Client: How can an antibody grip a site that mixes greasy side chains with exposed strand backbone and charged groups? The target is an Sm domain-containing protein from Trichonephila clavata.

Target: MSATVDNVPIVNPRPFLRSLVGKWVIMKLKWGLTLKGRLVISDQYVNIQLDLVEIYDGETLLSHTHTILIRCNSMVYIHELHDEECEKIVSNWQSRGEFHEIQQQG

Starting Fv, numbered sequentially along each chain: VH: QVQLEQSGAEVKKPGSSVKVSCKASGPHFKAYEFSWVRQAPGQGLEWMGRIDADDGETNYAQKFQGRVTFTADKSTATSYMELRSLKSEDTAVYYCARGEVFIINAPMDVWGLGTTVTVSS VL: DIVMTQSPLSLPVIPGEPASISCRSSQSLQNSRGNNFLDWYLQKPGQSPQLLIYLASFRASGVPDRFSGSGSGTDFTLTISRVEAEDVGVYYCLQNYDEDLYTFGGGTKLEIK

Consultant: It must cover nonpolar surface while satisfying the polar groups it buries. All structures and outcomes here are computed, with no experimental confirmation.

Client: What about heavy-chain I103K + light-chain Y54N? Ile103 touches target Ile68, and Tyr54 hydrogen-bonds to target Thr65 and Thr67.

Consultant: Predicted binding is reduced. Lys103 keeps Ile68 and adds a backbone bond to target Arg71, but Asn54 loses contact. The lost bonds or a charge beside nonpolar surface could be responsible.

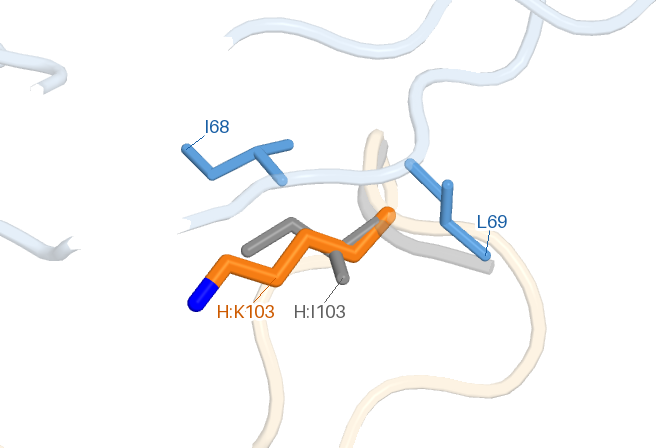
Heavy-chain I103K near target Ile68 and Leu69, with the old side chain gray, the new orange and target residues blue. Each close-up shows one of several predicted models, with close polar atoms joined by dashes; the text goes by what most predictions agree on, which may be fewer bonds.

Client: And heavy-chain V101T + light-chain R33K + Y54W + L55E? The originals meet target Trp31/Arg71, Ile41, Thr65/Thr67 and, marginally, Thr67, respectively.

Consultant: The modelled interface deteriorates. Thr101 preserves its contacts, but Lys33 and Glu55 disengage and Trp54 merely rests against Thr65, so the light chain probably bears the cost.

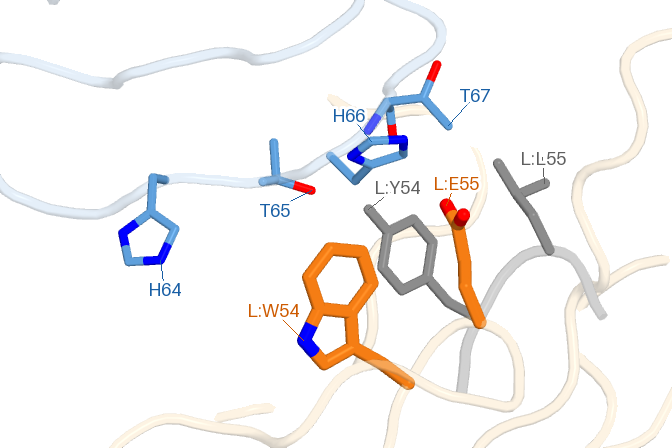
Light-chain Y54W + L55E near target Thr65 and Thr67.

Client: Consider heavy-chain F102R + I103Y + I104F + light-chain F58Y. The heavy-chain trio covers target Leu29, Trp31, Leu35, Asn47 and Ile68 through Arg71; Phe58 touches target His66 and Thr67.

Consultant: The calculation strongly disfavors it. No reliable binding arrangement emerges, perhaps because charge and bulk disrupt the loop's backbone pairing with the target strand.

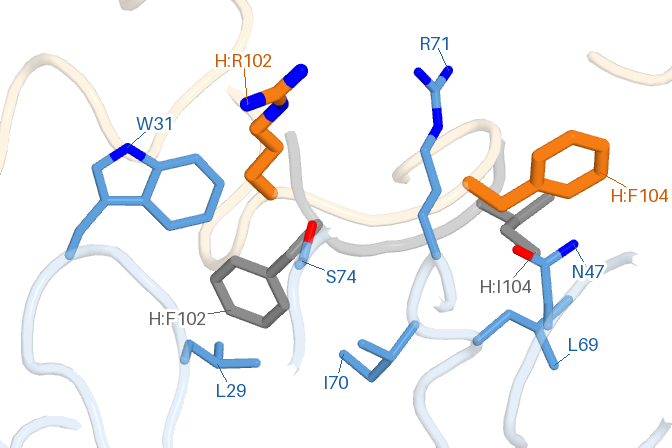
Heavy-chain F102R + I104F near target Trp31, Leu69 and Arg71.

Client: What of just heavy-chain F102R + light-chain Y54W, replacing the ring against target Leu29, Trp31 and Leu35 and the partner of target Thr65?

Consultant: Predicted binding is greatly reduced, and placement is again uncertain. Y54W appeared earlier in a milder loss, which suggests that arginine suits this hydrophobic patch poorly.

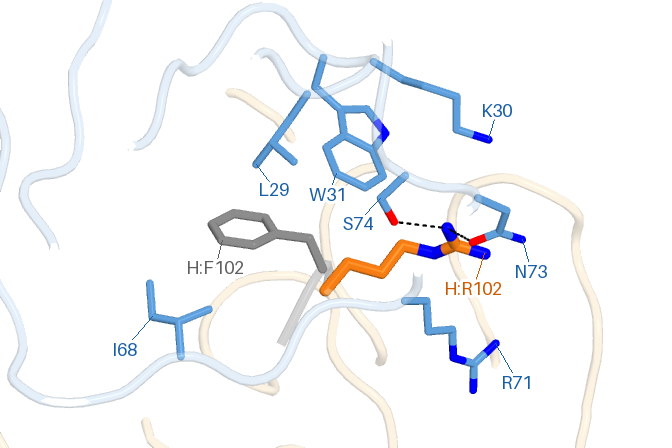
Heavy-chain F102R near target Leu29, Trp31 and Arg71.

Client: How about heavy-chain V101S + I104S + light-chain R33F + N35L? On the target, Val101 touches Trp31, Ile104 Asn47 and Leu69 through Arg71, Arg33 Ile41, and Asn35 Leu69.

Consultant: The modelled interface improves, making this the working design. Phe33 spreads across target Ile41, Ser42, Asp43, Asn47, Gln49 and Leu69, with Leu35 sharing the last two. Ser104 keeps the backbone pairing and hydrogen-bonds to Asn47. These gains plausibly outweigh Ser101 leaving Trp31.

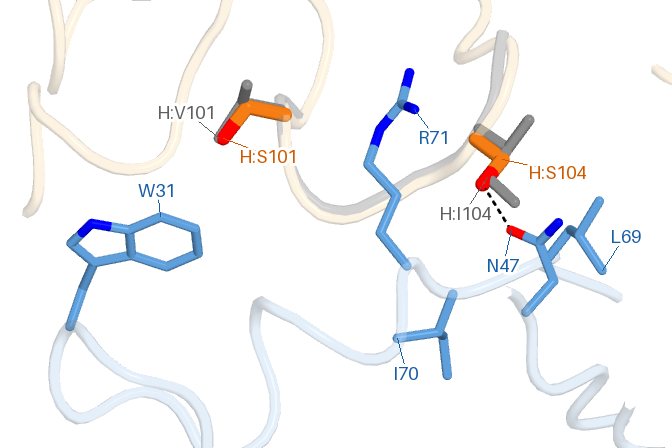
Heavy-chain V101S + I104S near target Trp31, Asn47 and Leu69.

Client: And heavy-chain I103M + S104N? Ile103 lies against target Ile68; Ser104 bonds to target Asn47 and Leu69.

Consultant: This is expected to be a much weaker binder. Met103 retains Ile68 and Asn104 adds a bond to target Arg71, but heavy-chain Ser101 loses its own and light-chain Phe33 covers less. Crowding is one possible cause.

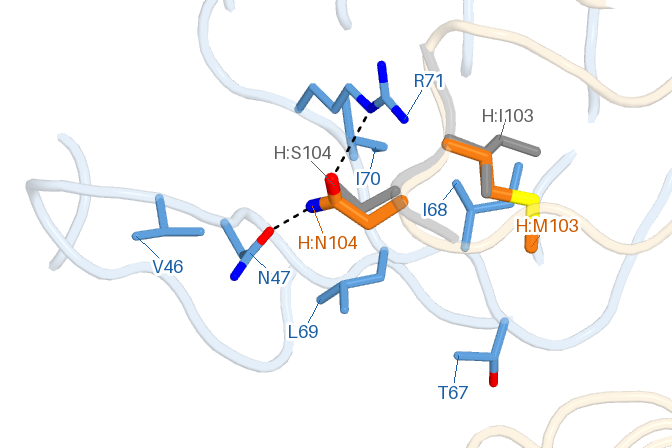
Heavy-chain I103M + S104N near target Asn47, Ile68 and Arg71.

Client: What about heavy-chain P27M + S101N? Pro27 grazes target Asp57, and Ser101's backbone bonds to target Arg71.

Consultant: It is disfavored by the calculation. Met27 finds no lasting partner, while Asn101 exchanges that bond for contact with target Trp31, apparently a poor trade.

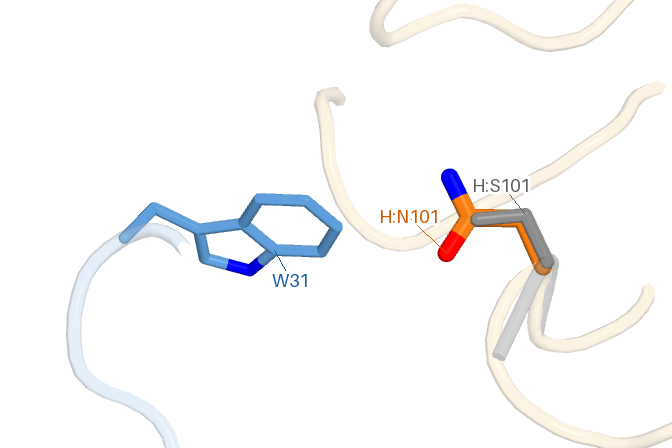
Heavy-chain S101N near target Trp31.

Client: Take light-chain Y54T + F58N. Tyr54 now bonds to target Thr65 and His66; Phe58 leans on target His66 and Thr67.

Consultant: Predicted binding is improved, and both substitutions are kept. Thr54 disengages, but Asn58 hydrogen-bonds to Thr65 and the Thr67 backbone, seemingly taking over the tyrosine's polar role.

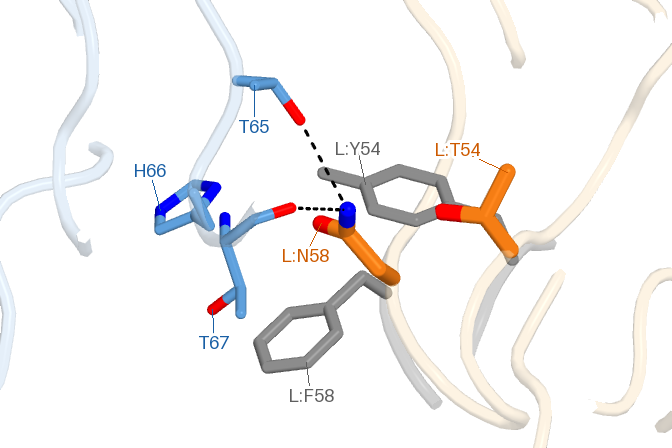
Light-chain Y54T + F58N near target Thr65, His66 and Thr67.

Client: And heavy-chain D54F + light-chain F33E + L35I + L55W? Asp54 bonds to target Trp31, Phe33 covers the target's Ile41 patch, and the leucines touch target Gln49/Leu69 and Thr67.

Consultant: The modelled interface deteriorates sharply. Ile35 holds its contacts and Trp55 adds target Ile68, but Phe54 only brushes Trp31. Glu33 covers less and approaches target Asp43, where repulsion probably contributes.

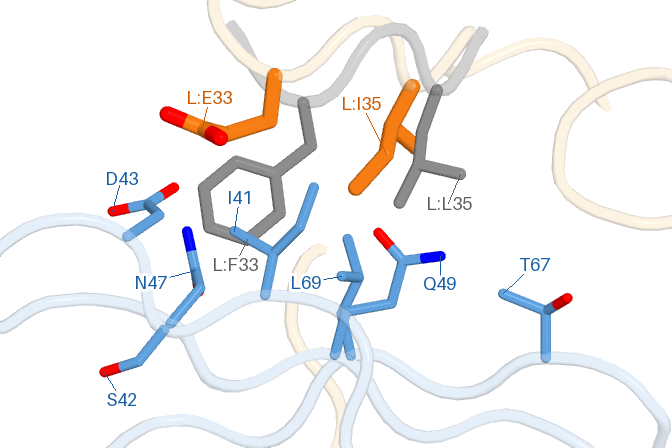
Light-chain F33E + L35I near target Ile41, Asp43 and Gln49.

Client: What of heavy-chain E100L + F102Y + A106G + light-chain Y102W? Only Phe102 has steady contacts, with target Leu29, Trp31, Leu35 and Arg71.

Consultant: This variant is favored by the calculation and becomes the working design. Heavy-chain Tyr102 trades target Leu35 for target Leu33 and keeps the rest. The other three remain without steady partners, so the contacts do not clearly explain the gain.

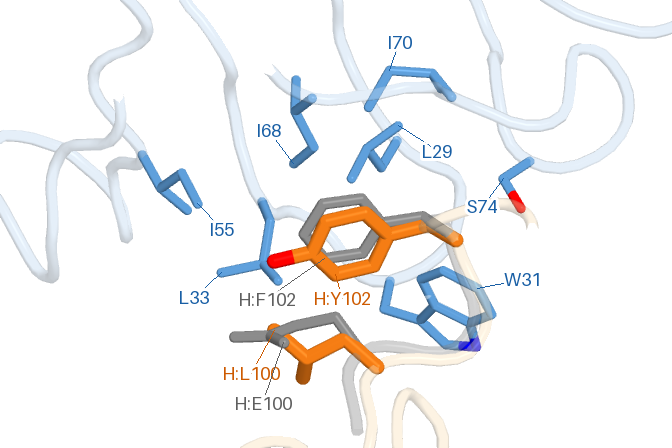
Heavy-chain E100L + F102Y near target Leu29, Trp31 and Leu33.

Client: How about heavy-chain Y102L + light-chain F33L? These rings cover the target's Trp31 and Ile41 patches.

Consultant: Predicted binding is greatly reduced. Leu102 touches target Leu29 and Ile70 but misses Trp31, and light-chain Leu33 retains only Ile41. Hydrophobicity alone seems unable to replace a broad, flat ring.

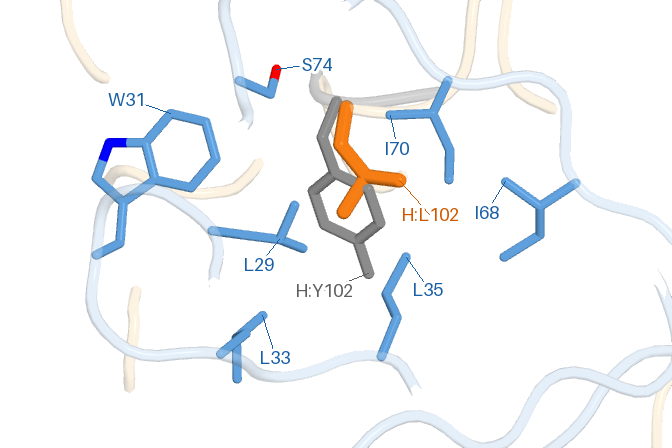
Heavy-chain Y102L near target Leu29, Trp31 and Ile70.

Client: And light-chain F33N + L35F? Both originals touch target Gln49 and Leu69, with Phe33 extending to target Ile41.

Consultant: A weaker binder is expected. Phe35 only matches leucine's contacts, Asn33 just skims target Asp43, and light-chain Glu99 loses its salt bridge to target Arg71. Relocating the ring apparently cannot compensate.

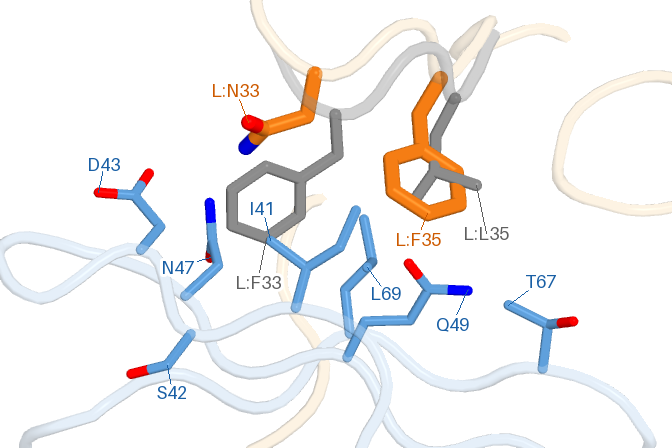
Light-chain F33N + L35F near target Asp43, Gln49 and Leu69.

Client: Consider heavy-chain Y102N + light-chain F33M + L35P + L55P. The originals occupy the target's Trp31 patch, Ile41 patch, Gln49/Leu69 and Thr67, respectively.

Consultant: The modelled interface deteriorates severely. Met33 still packs broadly and both prolines keep contact, but Asn102 retains only Trp31, losing its backbone pairing with target Arg71. That loss, or proline strain, may explain it.

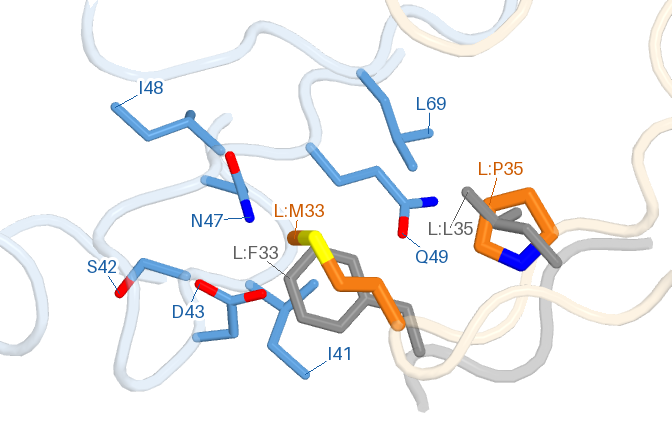
Light-chain F33M + L35P near target Ile41, Gln49 and Leu69.

Client: What about light-chain L35S + N58F? Leu35 touches target Gln49 and Leu69; Asn58 bonds to target Thr65 and Thr67.

Consultant: The pair is strongly disfavored by the calculation. Ser35 scarcely reaches its neighbors, and Phe58 meets target Thr67 and Gln103 without hydrogen bonds. With light-chain Tyr54 already gone, those bonds may be especially missed.

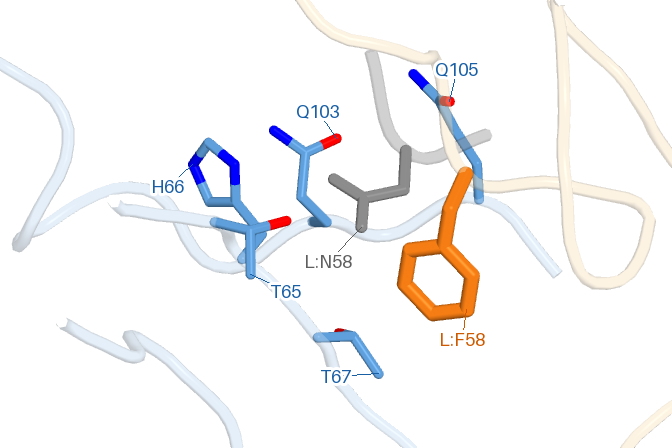
Light-chain N58F near target Thr65, Thr67 and Gln103.

Client: And heavy-chain H28N + A31M + Y102M + I103M? His28 contacts target Leu33 and Asp57, Ala31 and Tyr102 share target Trp31, and Ile103 touches target Ile68.

Consultant: Predicted binding is much reduced. The methionines all maintain packing, but Asn28 detaches. Losing the histidine's hydrogen bond to Asp57 and adding flexible side chains could both matter.

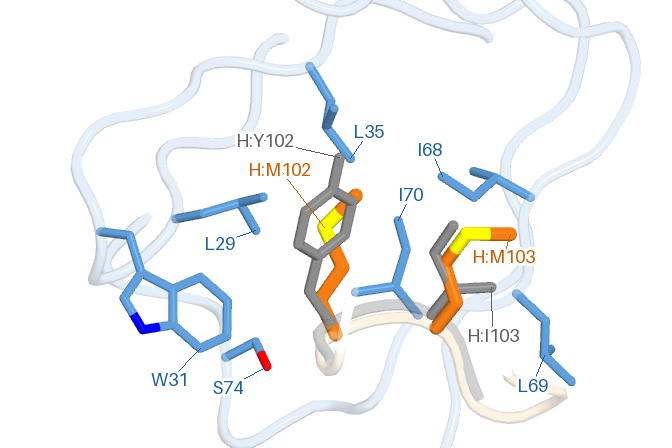
Heavy-chain Y102M + I103M near target Leu29, Trp31 and Ile68.

Client: Which design comes out best?

Consultant: The one carrying heavy-chain E100L + V101S + F102Y + I104S + A106G and light-chain R33F + N35L + Y54T + F58N + Y102W. Its interface is confidently modelled, and it is expected to be a far stronger binder than the start.

Final sequence: VH: QVQLEQSGAEVKKPGSSVKVSCKASGPHFKAYEFSWVRQAPGQGLEWMGRIDADDGETNYAQKFQGRVTFTADKSTATSYMELRSLKSEDTAVYYCARGLSYISNGPMDVWGLGTTVTVSS VL: DIVMTQSPLSLPVIPGEPASISCRSSQSLQNSFGLNFLDWYLQKPGQSPQLLITLASNRASGVPDRFSGSGSGTDFTLTISRVEAEDVGVYYCLQNYDEDLWTFGGGTKLEIK

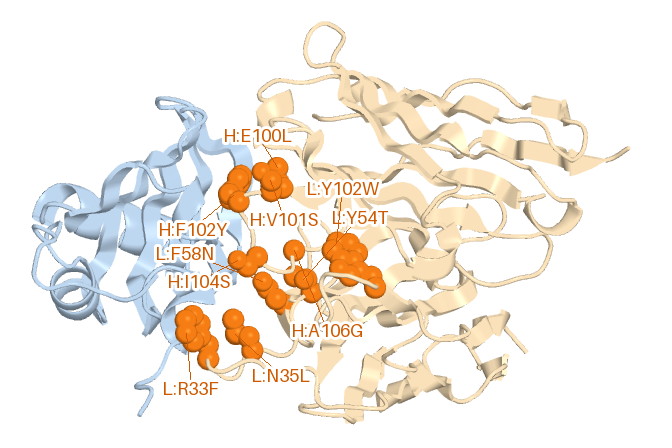
The final complex, with the target pale blue, the binder pale orange and changed side chains as orange spheres.

Client: So what does this target want?

Consultant: The predictions favor two aromatic anchors: heavy-chain 102 against target Leu29 and Trp31, and light-chain 33 across the target's Ile41 patch, supported by leucine at light-chain 35. Heavy-chain 102 and 104 pair with the backbone of target Arg71 and Leu69, with isoleucine preferred at 103 and a small serine at 104. Polar partners complete the interface: light-chain Asn58 for target Thr65 and Thr67, heavy-chain His28 for target Asp57, and light-chain Glu99 for target Arg71.

Since substitutions come in groups, these individual preferences are inferences. The calculations argue against removing either ring, placing arginine at heavy-chain 102 or an acid beside target Asp43, enlarging heavy-chain 103 and 104, and leaving target Thr65 without a hydrogen-bond partner.